# Reading a minibinder interface on a bacterial hydrolase

The target is a bacterial hydrolase, or possibly one domain of it: MLSLTPQNSIIALIDWQERLAAAMPPQVHARNLERTAVLLRAARLLEIPVLVTEQYPKGLGPTVPELREHLPPEVEPVAKLQFSAARVPDFAGALTTSGRSHVVVVGMEAHVCVYQTARSLAEDEYAVHVPLNAVVSRHREDYMAAVGLYRQLGAVTTSVETVVFDWLRRAGTESFKTISGYLR

The starting design is a 66-residue minibinder: QGELSEEAEEEFERRMEEFDKLFDAVEKKEKSSKDDDDDDDAKELIREAISAFFSAAADYQQLQSR

Co-folded model of the target and the binder:
Amino acid sequence: MLSLTPQNSIIALIDWQERLAAAMPPQVHARNLERTAVLLRAARLLEIPVLVTEQYPKGLGPTVPELREHLPPEVEPVAKLQFSAARVPDFAGALTTSGRSHVVVVGMEAHVCVYQTARSLAEDEYAVHVPLNAVVSRHREDYMAAVGLYRQLGAVTTSVETVVFDWLRRAGTESFKTISGYLR
Amino acid sequence: QGELSEEAEEEFERRMEEFDKLFDAVEKKEKSSKDDDDDDDAKELIREAISAFFSAAADYQQLQSR
């Protein structure tokens, strides 16, 4: 289903970790980091839950502070060795408990953990949305392959602004005024 | 996260120690240099370290399937 609402949505923030980020193309990472921060700020205002994963944080480090600062303090990242977050029991349990049917998947790498998570979620009949300016890979060719795979999965390939405007529905509300300032 | 043999866990931990040492050495080189050529070398080494990390993770998962 294409329509996102604050009530049907949950964000999966996948492996946006310091040492992995260091391997990304710097200009792409900076742009997509800024867009992802906007998404999290909008979610915070609209009370949309966020699940966070970290791939082997002993090696790859923690979630970058630029995103962590926009999360509620009680959010604890789920550490994993599996590539698909949806195959990790603590993640899967939290997702089920949320009662949310639409998962906005963001993170790194677009073609590894993001793709495998999106694939698992689609198999589990979640409505998957992937904002293409909130995912990153080390190499352009892998990123472009991932975009094609998301479409083959039946995931909605979208953008941060598209997701946020889906949530907001109309101009003129206080939330719209605040969040539209983040988007500029 | 599954149960793995002690041999698979030891090999994974050994490769993670090598990854950590490589990444630390690259971070020190990056911080001590202002040269653009050194910057490009450091970024390539970081990417190689990340590739080695995922290779180790994939091998670890392969051993789980046996």

The binder lays two helices against the target. The site includes helical target residues R19, L20, A22, A23 and L60, the strand residue Q55, and loop residues Y56, L81, F83 and R138. All structures and outcomes here come from a structure prediction model, and real binding may differ.

Each round edits the reference, meaning the best design so far, and is compared with it. Edits always refer to binder residues.

## Round 1

In binder helix 2, K43 grazes target P26, while R47 rests on target A23 and hydrogen-bonds to its backbone. What does K43L/R47Q do?

Prediction: Binding is much stronger, and this design becomes the reference. L43 packs on target A23. Q47 keeps the arginine's contacts and adds packing and a backbone hydrogen bond with target R138, though binder Q61 leaves target F83. Leucine plausibly suits the nonpolar alanine, and neutral glutamine may sit more easily beside an arginine, but the two edits are not separated.

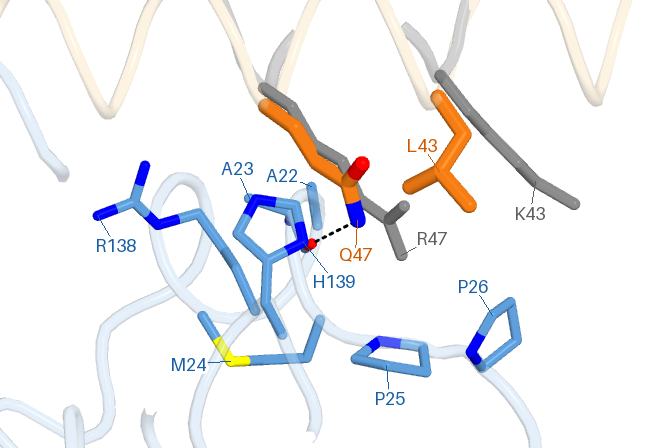
K43L/R47Q near target A23, P26 and R138, with old side chains gray, new ones orange and target residues blue. Only one of the repeated predictions is pictured each time, with dashes for its possible hydrogen bonds; the text follows the consensus of the predictions, so the two can differ.

## Round 2

Binder F19 lies against target G59 and L60, D24 forms a salt bridge with target R19, and F54 contacts target L20, F83 and V112. How does F19G/D24I/F54M fare?

Prediction: It ranks far worse, and the model cannot place it reliably. Two aromatic rings and a charge pair disappear together, and glycine tends to destabilize helices. Any of these could contribute.

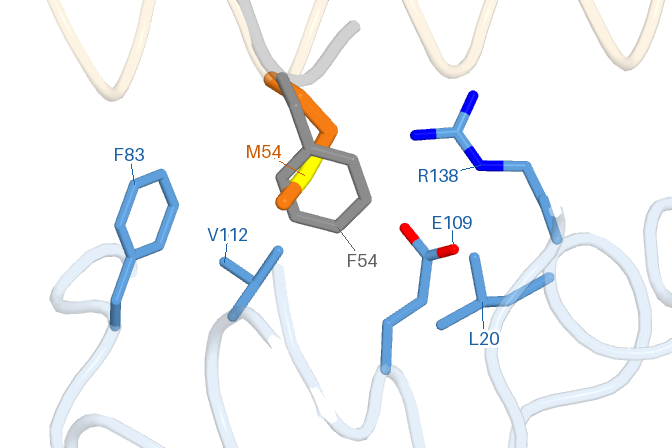
F54M among target L20, F83 and V112.

## Round 3

In helix 2, binder L43 touches target A23, F54 sits among target L20, F83 and V112, and Y60 brushes target L81. What follows from L43V/F54W/Y60Q?

Prediction: Binding is weaker, so the reference stays. W54 reaches additional target residues, Q55 and C113, and hydrogen-bonds to target E109, while binder Q61 regains target F83. However, V43 and Q60 make no lasting contact, and binder Q47 loses its backbone hydrogen bond with target R138. Those losses may outweigh the gains, leaving tryptophan's own effect unknown.

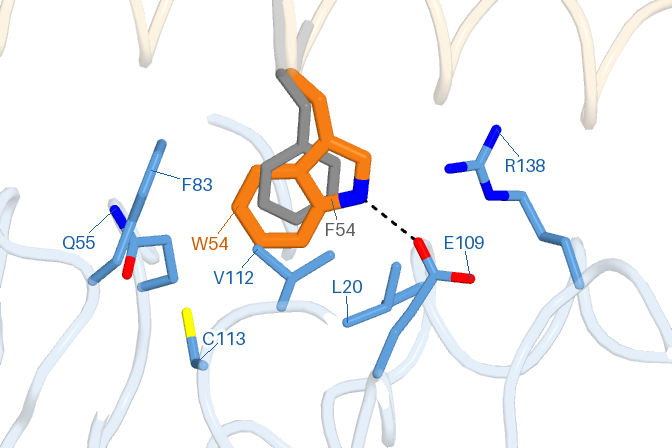
F54W with target L20, Q55, F83, E109 and C113.

## Round 4

Binder F23 leans on target R19, F53 on target Q55, Y56 and L60, and A58 on target F83. Where does F23D/F53I/A58M rank?

Prediction: Far below the reference, with no dependable pose. Aspartate could in principle pair with arginine, but it gives up a broad nonpolar surface. Isoleucine may fit poorly in the ring's place, and methionine may crowd a spot that alanine fits.

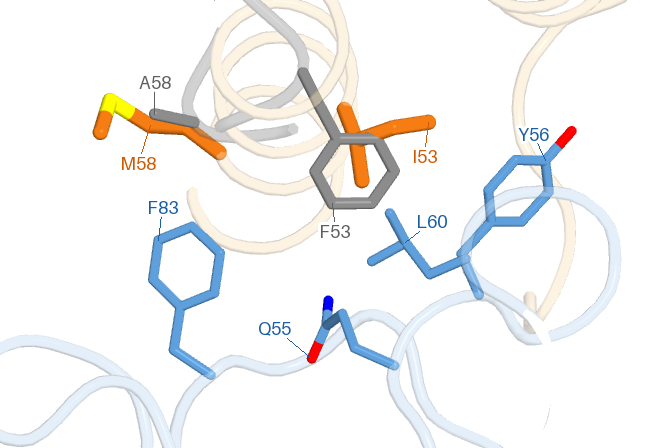
F53I/A58M beside target Q55, Y56, L60 and F83.

## Round 5

Binder F19 covers target G59 and L60, F23 meets target R19, and I46 sits over target A22 and A23. What is the effect of F19E/F23L/I46V?

Prediction: The design binds far worse, and its placement is uncertain. A charge facing target L60 is a likely cost, and the two smaller side chains may loosen the packing further.

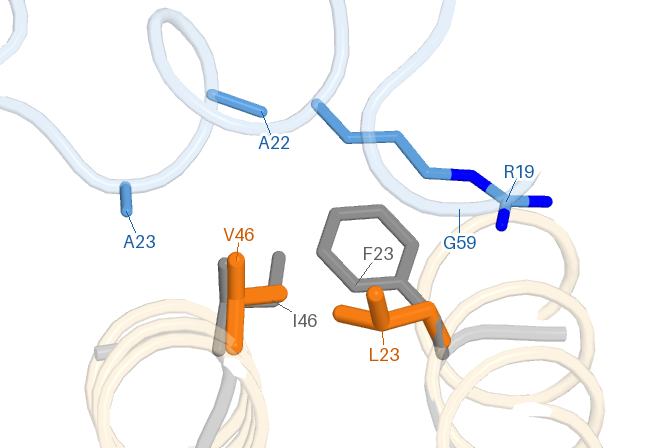
F23L/I46V near target R19, A22 and A23.

## Round 6

Binder F23 packs against target R19, and Q61 hydrogen-bonds to the backbone of target L81. How does F23M/Q61N compare?

Prediction: It ranks better and becomes the reference. M23 and N61 preserve those contacts, and binder E27 gains a salt bridge with target R19. Flexible methionine may let the arginine settle among the binder's acidic residues, although the shorter amide at 61 could also matter.

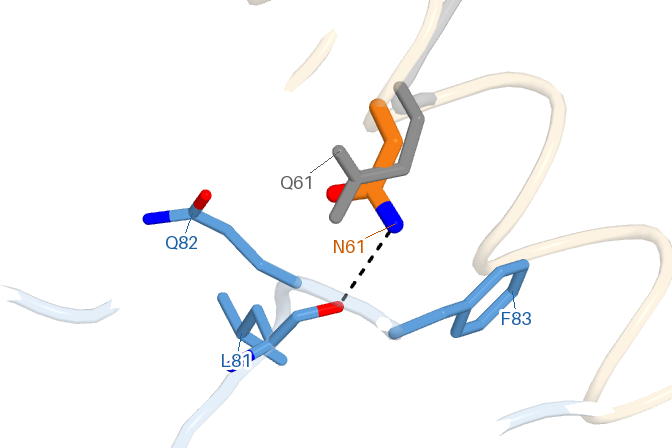
Q61N beside target L81, Q82 and F83.

## Round 7

Binder E13 has no regular partner, Q47 links target A23 and R138, and F53 contacts target Q55, Y56 and L60. What happens with E13D/Q47N/F53L?

Prediction: Binding is much weaker, and the edits are dropped. D13 stays unpaired, N47 has only a hydrogen bond to target R138, and L53 misses target Q55. Binder N61 picks up target Q82, but D20 and D24 lose their salt bridges to target R19, and I46 leaves target A22. Shortening the side chains at 47 and 53 may unsettle the wider interface.

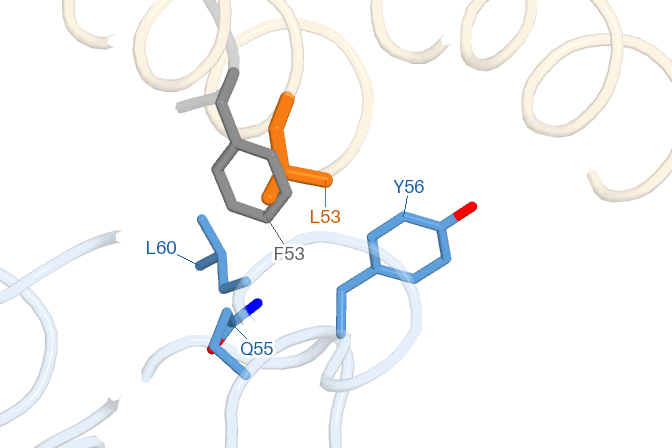
F53L against target Q55, Y56 and L60.

## Round 8

Binder E27 pairs with target R19, while F53 lies on target Q55, Y56 and L60. What does E27S/F53R bring?

Prediction: A far worse ranking, with no trustworthy arrangement of the complex. Serine cannot form the salt bridge, and arginine brings a charge to a largely nonpolar patch, so both are plausible causes.

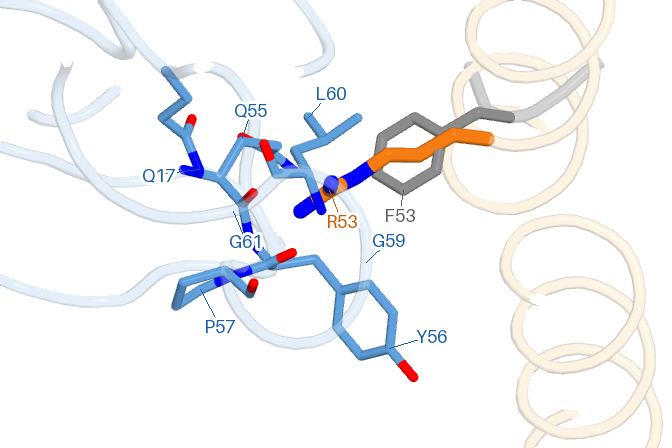
F53R laid onto the reference pose, near target Q55, Y56 and L60.

## Round 9

In helix 1, binder F19 touches target G59 and L60, and both D24 and E27 form salt bridges with target R19. How does F19L/D24E/E27D rank?

Prediction: It ranks far worse, and the model settles on no clear pose. Each edit keeps its chemical class, which suggests that shape and reach matter here as well as charge and hydrophobicity.

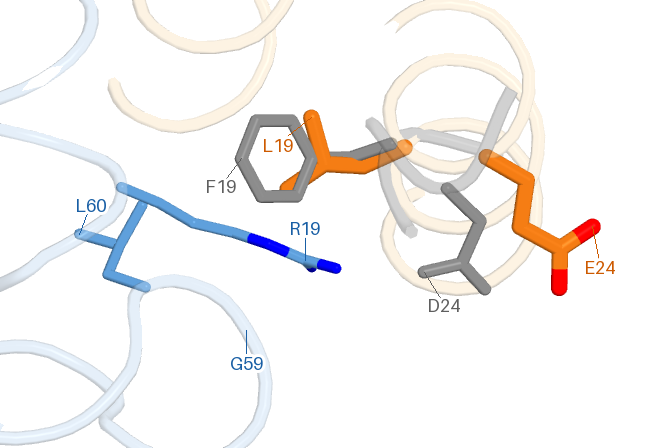
F19L/D24E near target R19, G59 and L60.

## Round 10

Binder D20 forms a salt bridge with target R19, and I50 nestles against target L20, A23 and R138. What comes of D20E/I50Y?

Prediction: Binding is far weaker, with the binder's position left in doubt. The longer acid may misalign the salt bridge, or tyrosine's hydroxyl may be buried without a partner. This pair of edits cannot tell us which.

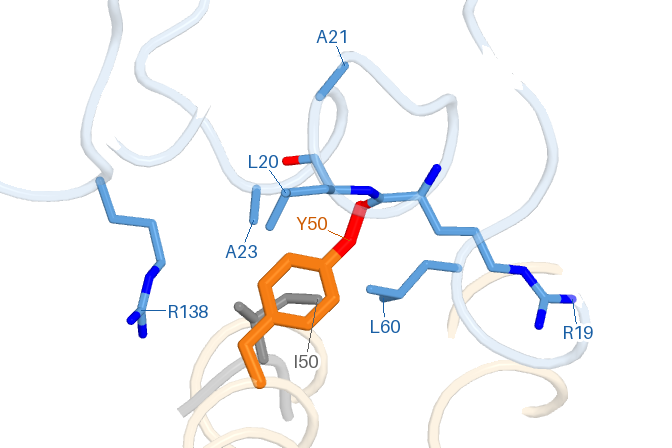
I50Y among target R19, L20, A23, L60 and R138.

## Round 11

Binder F12 rests on target Y56 and L81, F53 on target Q55, Y56 and L60, and N61 hydrogen-bonds to the target L81 backbone. How does F12E/F53L/N61Q do?

Prediction: It binds much worse and cannot be placed with confidence. Glutamine at 61 worked in earlier references, so suspicion falls mainly on removing two rings that pack against target Y56.

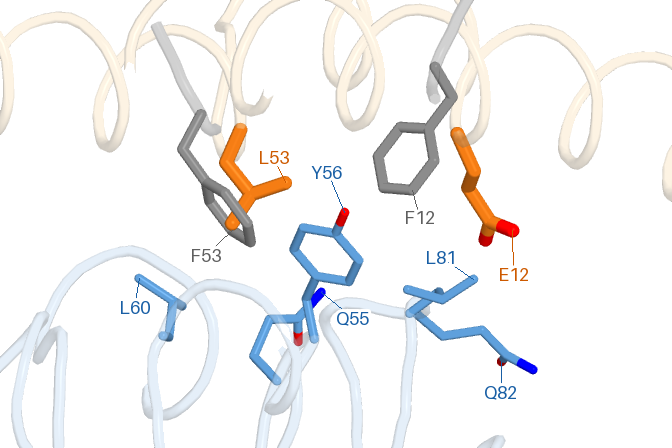
F12E/F53L around target Y56, L60 and L81.

## Round 12

Binder F12 contacts target Y56 and L81, and its neighbor E13 has no consistent contact. What does F12Y/E13Q change?

Prediction: The design ranks worse and is set aside. Y12 only skims target Y56 and L81, and Q13 just reaches target Y56. Binder Y60 loses target L81, and Q47 loses its backbone hydrogen bond with target R138. The added hydroxyl may disturb the packing, though E13Q is not ruled out.

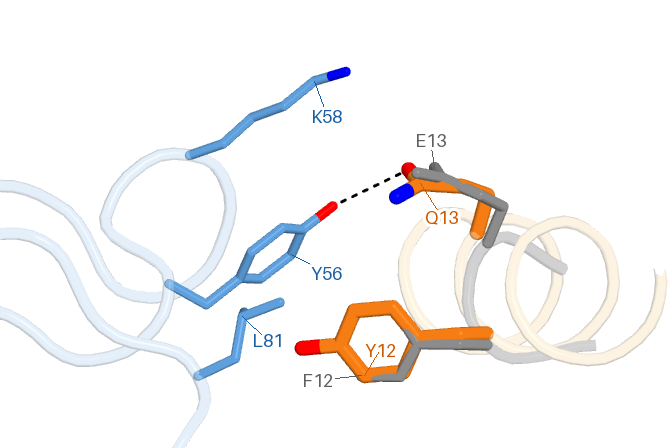
F12Y/E13Q near target Y56, K58 and L81.

## Round 13

Binder D24 forms a salt bridge with target R19, I46 packs on target A22 and A23, and I50 on target L20, A23 and R138. Where does D24T/I46K/I50F land?

Prediction: Binding is stronger, making this the new reference. T24 hydrogen-bonds to target R19. K46 keeps the alanine contacts and adds a hydrogen bond to the target A22 backbone. F50 retains isoleucine's partners and also reaches target R19 and L60.

Elsewhere, binder Q47 gains a hydrogen bond to the target R138 backbone and touches target H139, binder S51 hydrogen-bonds to target R138, and binder F19 leaves target G59. Fuller packing and added hydrogen bonds probably help, but no single edit can take the credit. A ring evidently fits at 50, so bulk alone is unlikely to explain round 10.

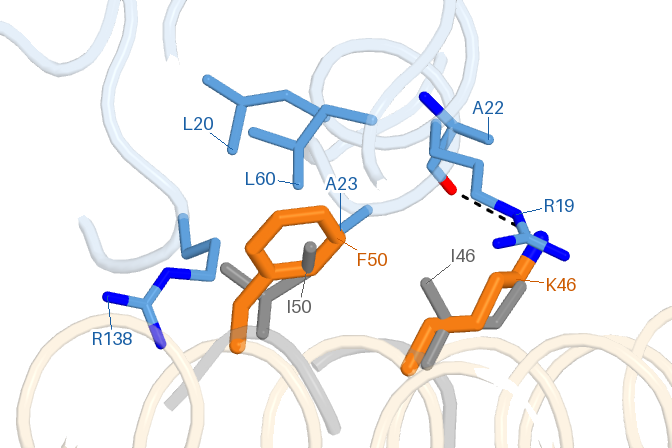
I46K/I50F with target R19, L20, A22, A23, L60 and R138.

## Round 14

Binder E27 pairs with target R19, and A57 sits against target F83. What is the result of E27P/A57R?

Prediction: It ranks far worse than the reference. R57 packs on target L81 and F83, but P27 has no stable contact. Binder F12 loses target L81, and T24 loses its hydrogen bond to target R19. Proline may distort helix 1 as well as removing the charge, while arginine may crowd F12 aside.

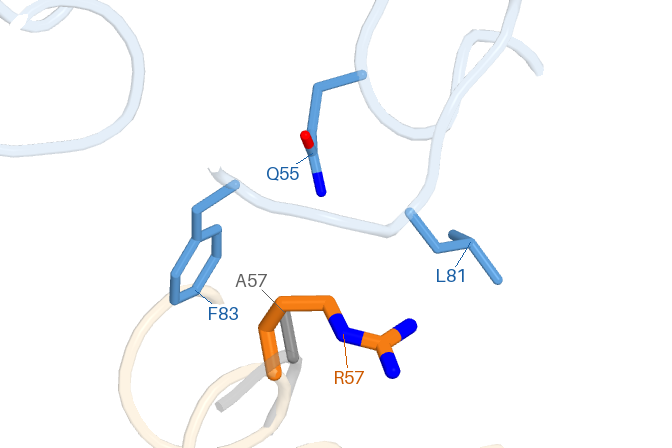
A57R beside target Q55, L81 and F83.

## Round 15

In the current reference, binder E13 forms a salt bridge with target K58, while Q62 makes no regular contact. What does E13D/Q62A do?

Prediction: Binding is about the same, and the reference is kept. Neither new residue holds on to the target. The lost salt bridge therefore seems to contribute little, perhaps because water competes for it.

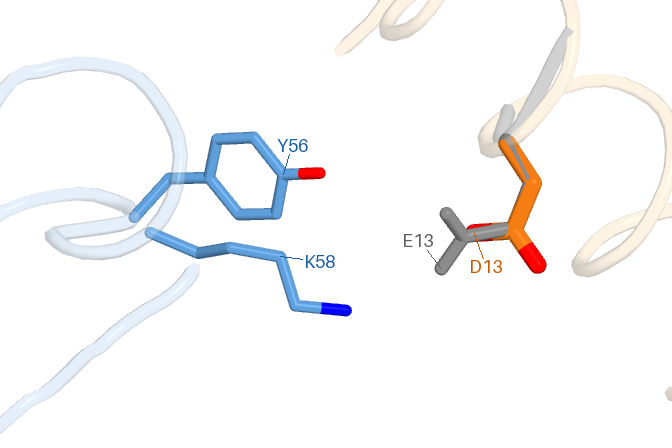
E13D near target Y56 and K58.

## Round 16

Neither binder L22, in helix 1, nor E48, in helix 2, keeps contact with the target. How does L22R/E48D compare?

Prediction: The ranking is essentially unchanged, and the edits are not carried forward. R22 and D48 also stay clear of the target, which probably explains the tolerance.

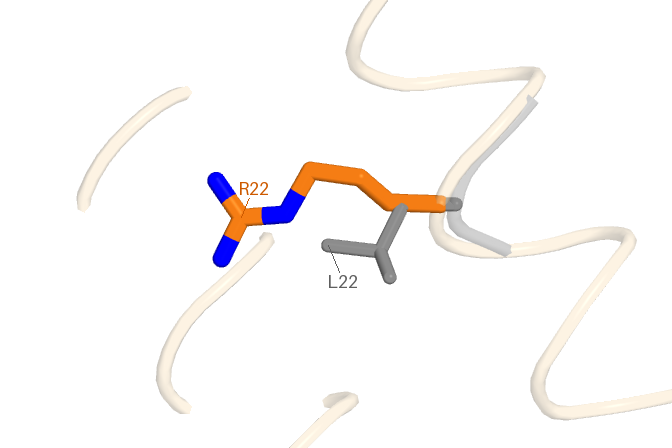
L22R, with no target residue close enough to be drawn.

## Round 17

Binder F12 packs on target Y56 and L81. Q47 contacts target A23, R138 and H139, hydrogen-bonding to the backbones of the first two. How does F12V/Q47Y fare?

Prediction: Binding is far weaker, and no reliable pose emerges. Valine offers much less surface than phenylalanine, and tyrosine is unlikely to reproduce the amide's hydrogen bonds.

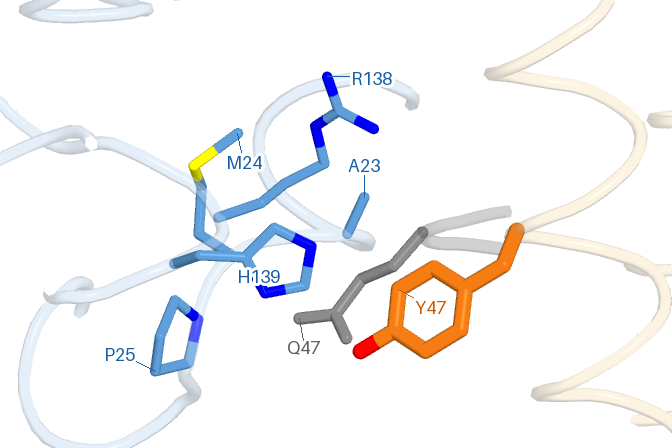
Q47Y near target A23, M24, P25, R138 and H139.

## The best design

The round 13 design is the overall best. It carries F23M/D24T/K43L/I46K/R47Q/I50F/Q61N, has a confidently modelled interface, and is predicted to bind far better than the start.

Its sequence is: QGELSEEAEEEFERRMEEFDKLMTAVEKKEKSSKDDDDDDDALELKQEAFSAFFSAAADYNQLQSR

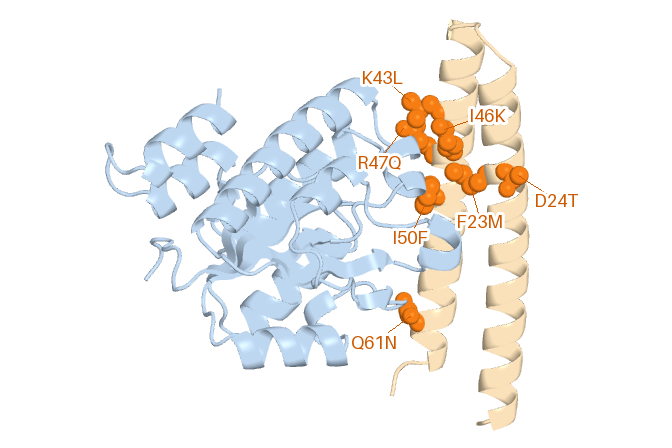
The whole final complex, with the target pale blue, the binder pale orange and side chains that differ from the start as orange spheres.

## What this target wants

The predictions favor a phenylalanine-rich core. Binder F12, F19 and F53 cover the target patch around Y56, L60 and L81, while binder F50 and F54 pack against target L20 and its neighbors. Every variant replacing F12, F19, F53 or F54 ranks worse, though each includes other edits. Small alanines at binder 57 and 58 face target F83, and binder Y60 and N61 engage target L81.

Around target R19, the favored binder set is acidic D20 and E27, flexible M23 and polar T24. At target A22 and A23, it is L43 and K46, which supply nonpolar surface and, from the lysine, a backbone hydrogen bond. Binder Q47 links the backbones of target A23 and R138, with binder S51 also bonding to that arginine.

The predictions argue against charges or smaller side chains in the aromatic core, bulk at 57 and 58, glycine or proline within helix 1, and changing the length of Q47. Even conservative swaps deserve caution at the interface, whereas binder positions 13, 22, 48 and 62 appear to tolerate the changes tried in rounds 15 and 16.